Tuning a minibinder against a bacterial MmcQ/YjbR family protein

We began with an 86-residue helical minibinder that lay with its first and third helices against its target, a bacterial DNA-binding protein of the MmcQ/YjbR family. Every structure and outcome here was predicted by a model, and none came from an experiment.

The target sequence: MAKAKRHTPRKTKAKRGVNYARVQEIARELPGVEDSTSYGTPALKVRGTLLARLKEDGETLVLKTTFTDRELLLGAAPDVFYLTDHYLKYPWILVRLPQIDESFLRELMAEAWQLSAPASLVKEREKG

The starting binder: QPPRWTASSMIRRLLFILRLLRRFGRGRGGSEEGAELQREILRLYERVAARLEESGDAGKEVSPDEQEELERLIREYRRFLARRRQ

Computed backbone of the complex, before any changes:
């Protein structure tokens, strides 16, 4: 009878998987982000700087990161994050949208925004 | 040259690593190694956060010892995850 408390696994409210429309909604909450295109697929830019783009498969987001953070993410969840040779020298990571939960994507989008936005816009947001 | 870590940037990085361990580091073979790593990261976080609260200088560089400890913890994190994939 007392063993029921062990049934709160880390699978609480599994909100895995987002689509690109939801990515766009999250991105529009960030200052200065606009929908765009890059090589014929949808993209997100902040003041003209590429923040993210959708791959041709419609399910993989190429997202701005740092080399350190990319290494941490690839190690932590290779079923969600991956890299191809094309991006090896550039600070981008590939995200399998069906595999990522929305709250974590929101965190990563905010980090990508901070990396891509002009310093003046970042400082303006920090002030309030 | 290693990156310069300020108190605020180190706190952000430590919290990011803890979040990754929480989200992706459990349920894979029951290793106590991950729990010890989380505790070490939390101890460094608490030390830097306490100093930041005392000084109020989020832009001040962390000590060389703290920077070295973070780099060691990142290496241990990488090893931990690599072993779990084997």
């Amino acid at each position: 009878m007392a063993k029921a408390k062990r049934h709160t696994p880390r699978k609480t409210k599994a909100k895995r998987g987002v689509n690109y429309a939801r990515v766009q909604e999250i991105a529009r909450e960030l200052p200065g982000v606009e929908d765009s295109t890059s090589y014929g697929t949808p993209a997100l830019k902040v003041r003209g700087t590429l923040l993210a783009r959708l791959k041709e498969d419609g399910e993989t987001l190429v997202l701005k990161t740092t080399f350190t953070d990319r290494e941490l993410l690839l190690g932590a969840a290779p079923d969600v994050f991956y890299l191809t040779d094309h991006y090896l020298k550039y600070p981008w990571i590939l995200v399998r949208l069906p595999q990522i939960d929305e709250s974590f994507l929101r965190e990563l989008m905010a980090e990508a925004w901070q990396l891509s936005a002009p310093a003046s816009l970042v400082k303006e947001r920090e002030k309030g | 040259q290693p990156p310069r870590w300020t108190a605020s940037s180190m706190i952000r990085r430590l919290l990011f690593i803890l979040r990754l361990l929480r989200r992706f580091g459990r349920g894979r073979g029951g290793s106590e190694e991950g729990a010890e790593l989380q505790r070490e990261i939390l101890r460094l976080y608490e030390r830097v956060a306490a100093r930041l609260e005392e000084s109020g200088d989020a832009g001040k560089e962390v000590s060389p010892d703290e920077q070295e400890e973070l780099e060691r913890l990142i290496r241990e994190y990488r090893r931990f995850l690599a072993r779990r994939r084997q």

The binder's Phe16, Leu20 and Phe24, on helix 1, covered a hydrophobic patch that included the target's Leu72, Leu73, Ala76 and Phe104. Around them, the binder's Arg12, Arg13, Arg19 and Arg23 paired with the target's acidic Asp69, Asp101, Glu107 and Glu111. Helix 3 set Tyr77, Arg78, Leu81 and Arg85 along the target's stretch from Glu71 to Ala76. Each trial changed residues in the best binder so far, which we'll call the parent sequence.

In the first trial, the binder bearing Phe24 to Met, Arg28 to Gly and Arg78 to Trp was predicted to underperform the parent sequence. Phe24 had rested on the target's Ala76, Ala77 and Phe104, Arg78 had paired with the target's Glu71, and Arg28 had sat unengaged in a loop. The variant could not be placed reliably, so the cause stayed unclear.

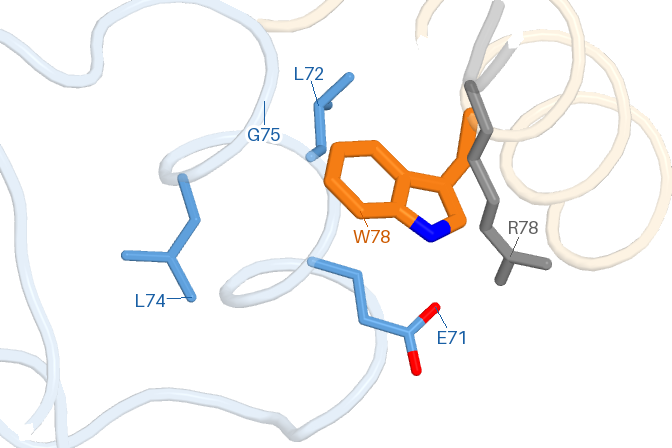
Arg78 to Trp near the target's Glu71, Leu72 and Gly75, with the old side chain gray, the new one orange and target residues blue. Dashes in these pictures mark polar contacts in a single prediction; the text goes by what most predictions agree on, which may be fewer bonds.

After Arg23 to Trp, Phe24 to Met and Arg85 to Val, predicted binding was about the same. The binder shifted position. Arg23's salt bridges to the target's Asp101 and Glu107 gave way to tryptophan packing on the target's Ala77, Val80, Phe81 and Phe104. Met24 reached only the target's Ala76, and Val85 lost the arginine's hydrogen bond to the target backbone. New hydrophobic contact may have offset those losses.

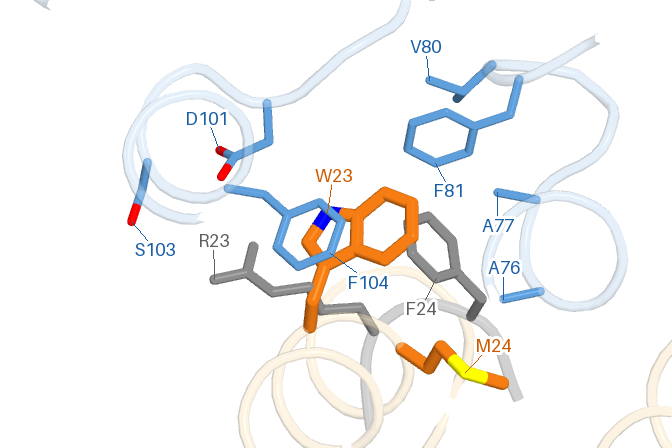
Arg23 to Trp and Phe24 to Met, with the target's Ala76, Ala77, Val80, Phe81, Asp101 and Phe104.

Arg13 to Trp, Leu20 to Asp and Leu81 to Tyr, placed in the parent sequence, shifted predicted binding very unfavorably. No dependable pose emerged. Leu20 had nestled among the target's Leu72, Leu73 and Phe104, where burying a charge would be costly. Losing Arg13's bridge to the target's Asp69, or enlarging Leu81 against the target's Gly75 and Ala76, could also have contributed.

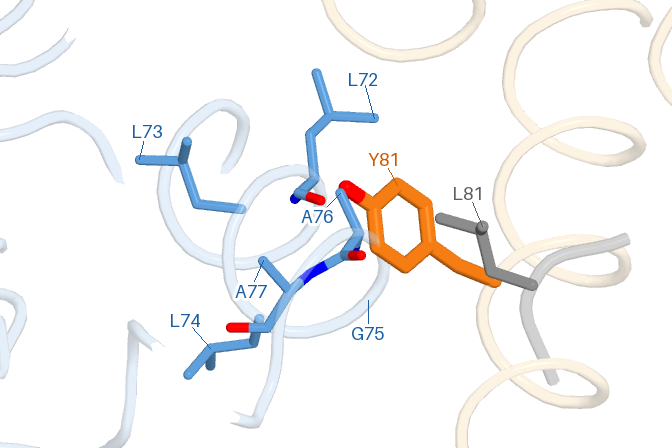
Leu81 to Tyr, with the variant laid onto the earlier pose beside the target's Leu72 through Ala77.

With Arg13 to Ala, Leu15 to Arg and Arg26 to Ala in place, the modelled binder appeared to outbind the parent sequence by a wide margin, and all three changes were kept. None of the new side chains held the target steadily. As Arg13 gave up the target's Asp69, however, the binder's Arg12 took over that salt bridge and hydrogen-bonded to the target's Thr66, while the binder's Trp5 settled on the target's Thr68. Other contacts lapsed, including the binder's Arg19 with the target's Glu107. Perhaps removing a long side chain let its neighbors seat better, though no change was tested alone.

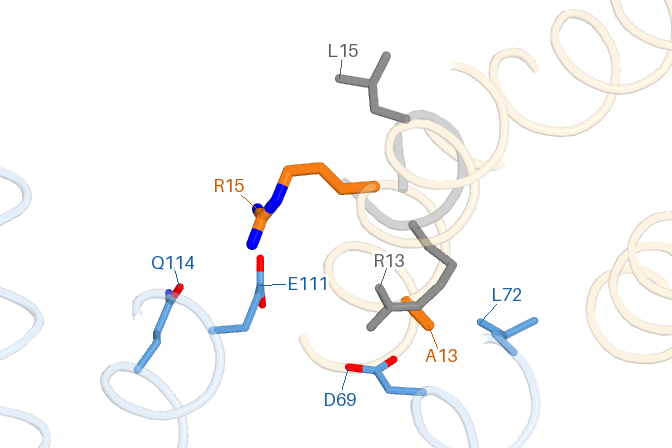
Arg13 to Ala and Leu15 to Arg, with the target's Asp69, Leu72, Glu111 and Gln114.

The binder bearing Phe24 to Tyr, Leu70 to Ala and Arg78 to Leu was predicted to fall far below the parent sequence. Tyr24 kept the target's Ala77 and Phe104 but lost Ala76, and its hydroxyl may have suited that nonpolar spot poorly. Leu78 traded a salt bridge for packing on the target's Glu71 and Leu72. Position 70 made no steady target contact, but shrinking it might have loosened the binder's fold.

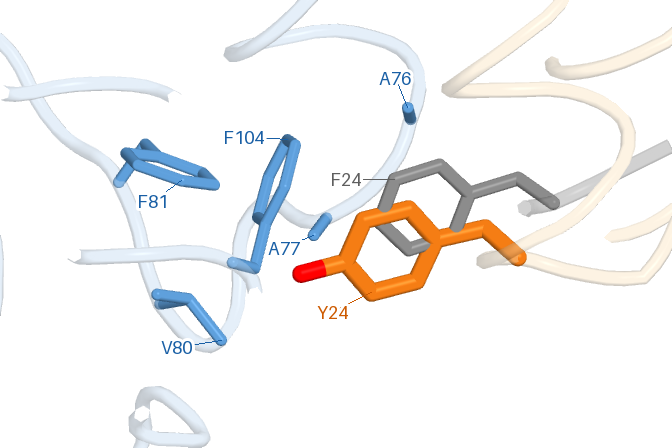
Phe24 to Tyr beside the target's Ala76, Ala77, Val80, Phe81 and Phe104.

Predicted binding after Thr6 to Ser, Phe16 to Met and Ile17 to Met was stronger, and this became the parent sequence. Met16 kept the target's Asp69, Leu73 and Leu108, exchanging Glu111 for Leu72. Met17 touched the target's Leu72 as isoleucine had, and Ser6 stayed clear. The binder's Arg15 now reached the target's Glu111 and Gln114, although the binder's Arg12 lost its bridge to the target's Asp69. Flexible methionines may have molded better to the leucine patch.

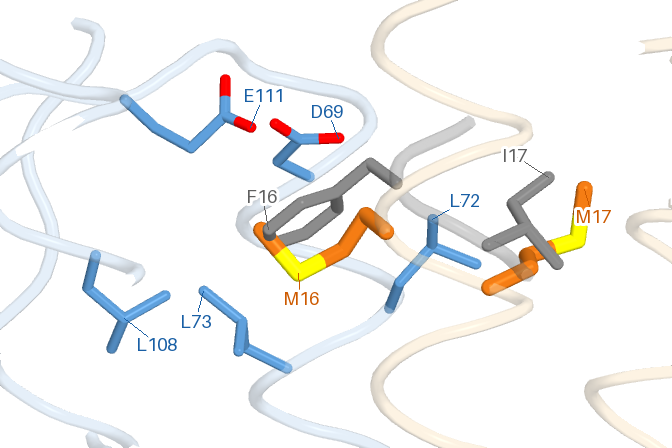
Phe16 to Met and Ile17 to Met, with the target's Asp69, Leu72, Leu73, Leu108 and Glu111.

Introducing Ala13 to Phe, Arg19 to Leu and Arg23 to Met moved predicted binding unfavorably. Phe13 gained packing on the target's Thr68, Asp69 and Leu72, but the binder's Met16 lost the target's Leu72 and Leu73, suggesting crowding. Leu19 and Met23 still touched the target's Phe104, yet neither could replace the arginines' salt bridges to the target's Asp101, Glu107 and Glu111.

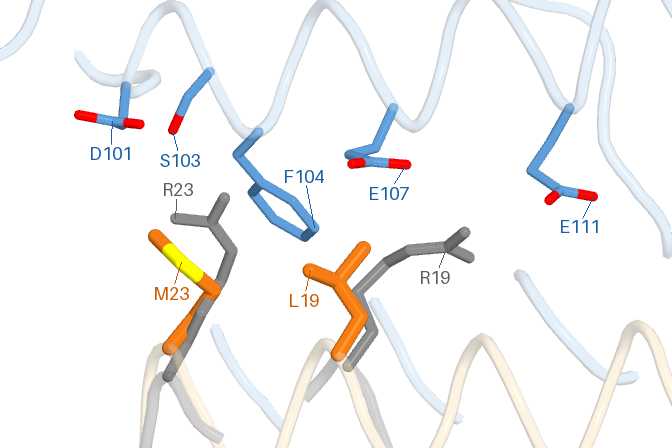
Arg19 to Leu and Arg23 to Met, facing the target's Asp101, Ser103, Phe104, Glu107 and Glu111.

With Trp5 to Gln, Arg12 to Tyr and Arg19 to Tyr, the binder was expected to do far worse than the parent sequence. Gln5 only grazed the target's Thr68. Tyr12 retained just the target's Leu115, losing the polar links to Glu111 and Gln114, and Tyr19 packed without salt bridges. The binder's Arg23 also let go of the target's Glu107, so the acidic rim probably lost too many partners.

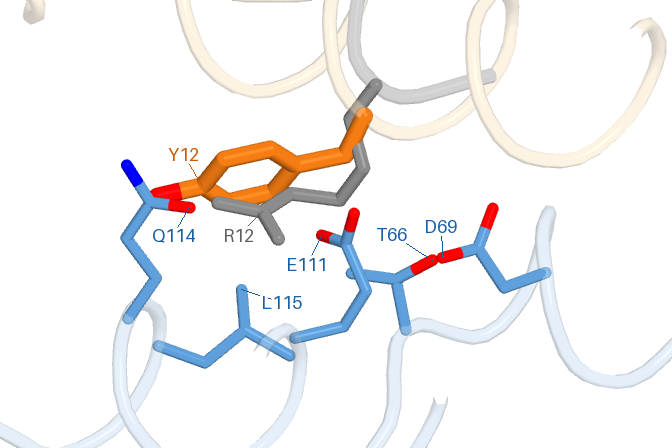
Arg12 to Tyr among the target's Thr66, Asp69, Glu111, Gln114 and Leu115.

The binder bearing Pro2 to Glu, Leu42 to Glu and Arg78 to Leu was predicted to perform like the parent sequence. Glu2 merely brushed the target's Thr66, and Glu42, on helix 2, was off the interface. Leu78 still leaned on the target's Glu71, suggesting that the salt bridge there was dispensable.

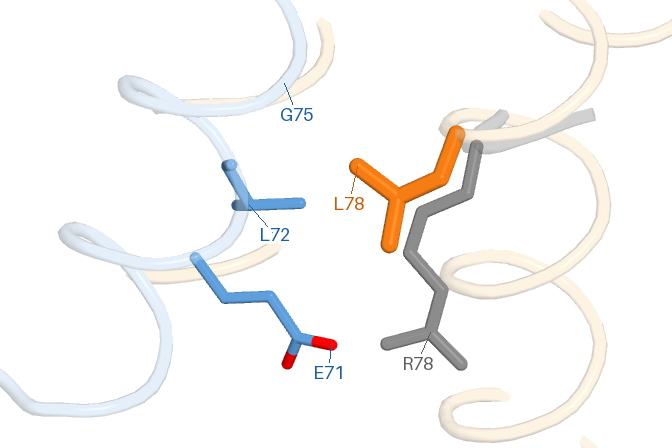
Arg78 to Leu beside the target's Glu71, Leu72 and Gly75.

After Trp5 to Phe, Glu40 to Arg and Arg78 to Leu, computed binding was essentially unchanged. Phe5 covered the target's Thr68 as tryptophan had, Arg40 found no target partner, and Leu78 again packed on the target's Glu71. The binder's Ile74 picked up the target's Leu72, with no evident net benefit.

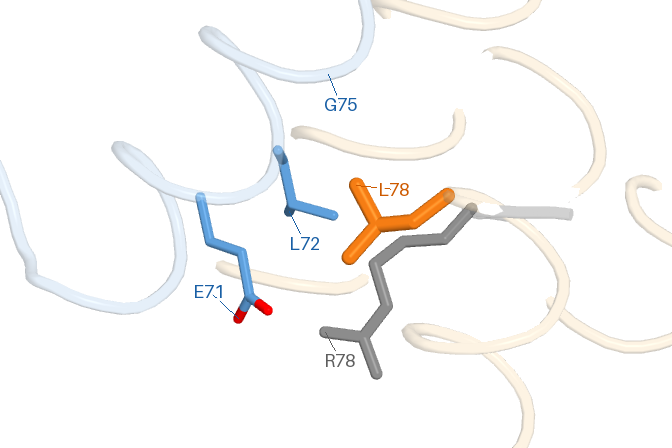
Arg78 to Leu, shown with the target's Glu71, Leu72 and Gly75.

Placing Arg19 to Ala, Arg22 to Ile and Leu81 to Pro in the parent sequence lowered predicted binding. Ala19 lost the bridges to the target's Glu107 and Glu111, while Arg22 had offered little contact to lose. Pro81 left the target's Ala76 and may have distorted helix 3, since proline lacks the backbone hydrogen a helix uses.

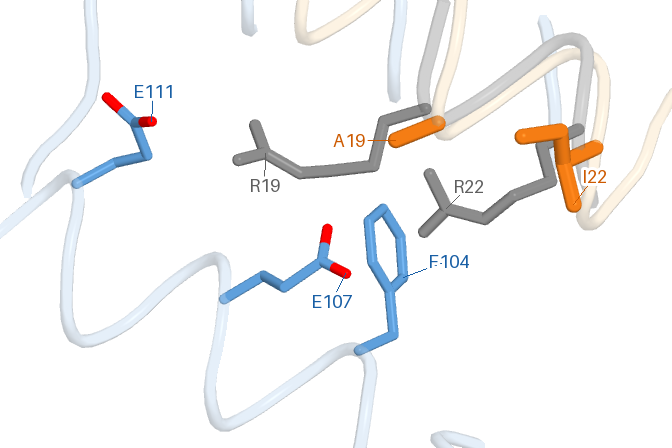
Arg19 to Ala and Arg22 to Ile, opposite the target's Phe104, Glu107 and Glu111.

With Trp5 to Ser, Arg12 to Tyr and Leu20 to Ile, the modelled binder appeared to match the parent sequence. Ser5 left the target's Thr68, and Ile20 kept the target's Leu72, Leu73 and Ala76 but lost Phe104. This time Tyr12 spread across the target's Thr66, Glu111, Gln114 and Leu115. Its tolerance here suggested that the earlier large drop owed more to losing Arg19, or to losing both arginines together.

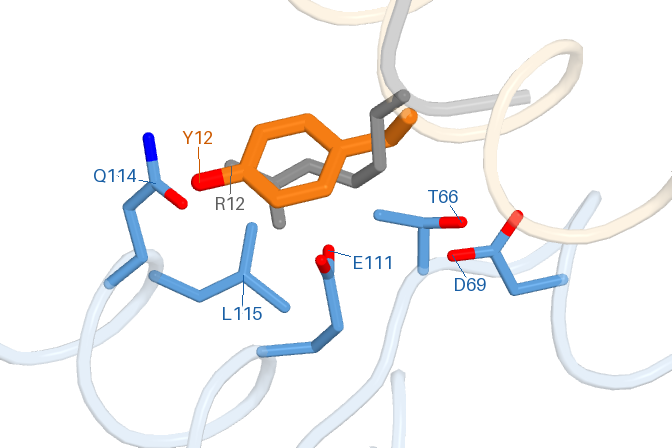
Arg12 to Tyr, with the target's Thr66, Asp69, Glu111, Gln114 and Leu115.

The binder bearing Gln1 to His, Val48 to Thr and Glu71 to His was predicted to do about as well as the parent sequence. None of these binder positions engaged the target steadily, before or after.

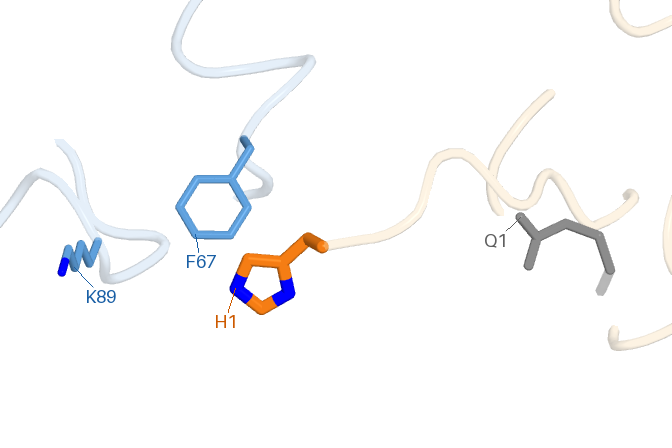
Gln1 to His near the target's Phe67 and Lys89, with the old binder laid onto the new pose.

After Ser9 to Glu, Lys60 to Leu and Arg78 to Leu, predicted binding was stronger, and all three were carried forward. Leu78 packed on the target's Glu71, the binder's Ile74 met the target's Leu72, and the binder's Trp5 switched to hydrogen-bonding with the target's Thr68. The binder's Arg15 lost its polar links. Leu78 had brought no gain in other combinations, so Glu9 or Leu60 may have helped indirectly, but neither had steady target contacts to explain it.

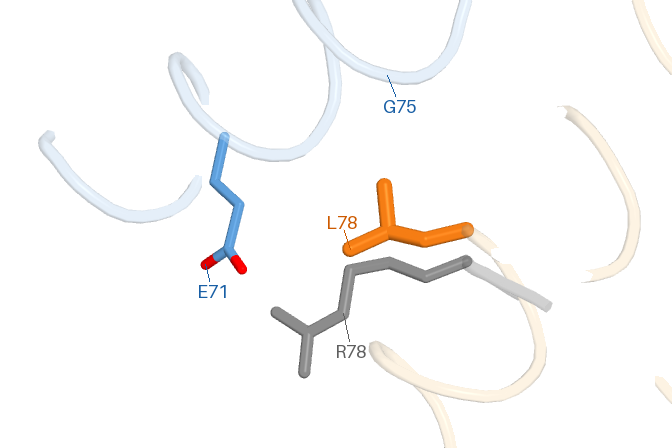
Arg78 to Leu next to the target's Glu71 and Gly75.

Trp5 to Phe, Phe24 to Met and Arg72 to Ala, put into the new parent sequence, shifted predicted binding unfavorably. Phe5 could not hydrogen-bond to the target's Thr68, and Met24 lost the target's Ala76, Ala77 and Phe104. Binder position 72 was unengaged either way. The missing ring at 24 plausibly mattered, since Met24 had broken even only when Trp23 was there to cover nearby surface.

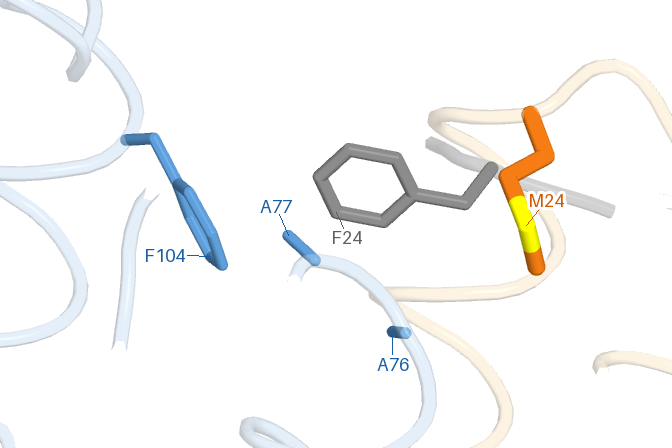
Phe24 to Met, with the target's Ala76, Ala77 and Phe104.

With Ile11 to Arg, Glu36 to Asp and Leu70 to Val, the binder was expected to underperform the parent sequence. Arg11 gained a salt bridge to the target's Glu126, while the binder's Trp5 reverted to packing on the target's Thr68. Asp36 and Val70 stayed off the interface. The contacts did not explain the decline, though both residues favor helices less than those they replaced.

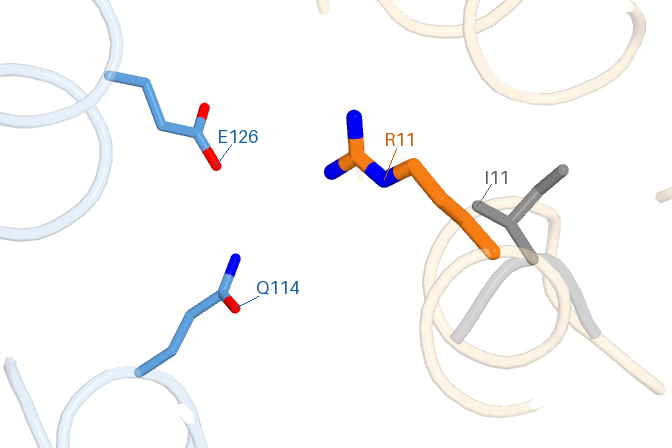
Ile11 to Arg near the target's Gln114 and Glu126.

The best design was therefore the one completed by Ser9 to Glu, Lys60 to Leu and Arg78 to Leu. It also carried Ser6, Ala13, Arg15, Met16, Met17 and Ala26, had a confidently modelled interface, and was predicted to bind far better than the start.

Its sequence: QPPRWSASEMIRALRMMLRLLRRFGAGRGGSEEGAELQREILRLYERVAARLEESGDAGLEVSPDEQEELERLIREYLRFLARRRQ

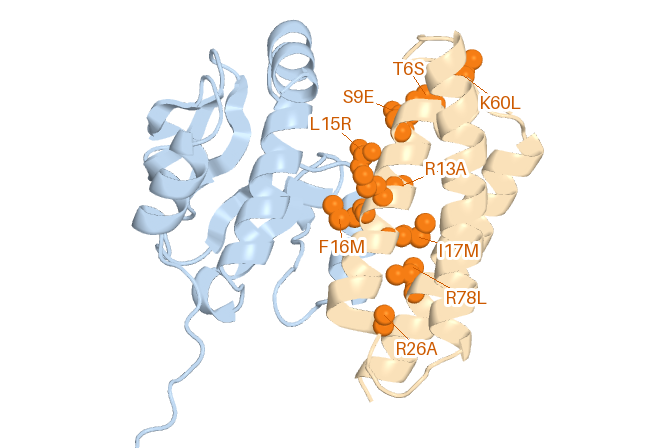
The whole final complex, with the target pale blue, the binder pale orange and side chains differing from the start as orange spheres.

So what did this target want? The predictions favored a hydrophobic center, with the binder's Met16, Met17, Leu20 and Phe24 over the target's Leu72, Leu73, Ala76 and Phe104. They favored positive charge along the acidic rim, most consistently the binder's Arg19, since every variant replacing it fared worse. The binder's Arg12 and Arg23 served that rim too, though an aromatic ring could sometimes stand in. A small side chain suited binder position 13, and helix 3 added packing through Ile74, Tyr77, Leu78 and Leu81, with no charge needed at 78. With the caution that changes always came in groups, the predictions argued against aspartate at 20, bulk at 13, giving up the phenylalanine at 24 without compensation, tyrosine or proline at 81, and trimming the binder's Leu70.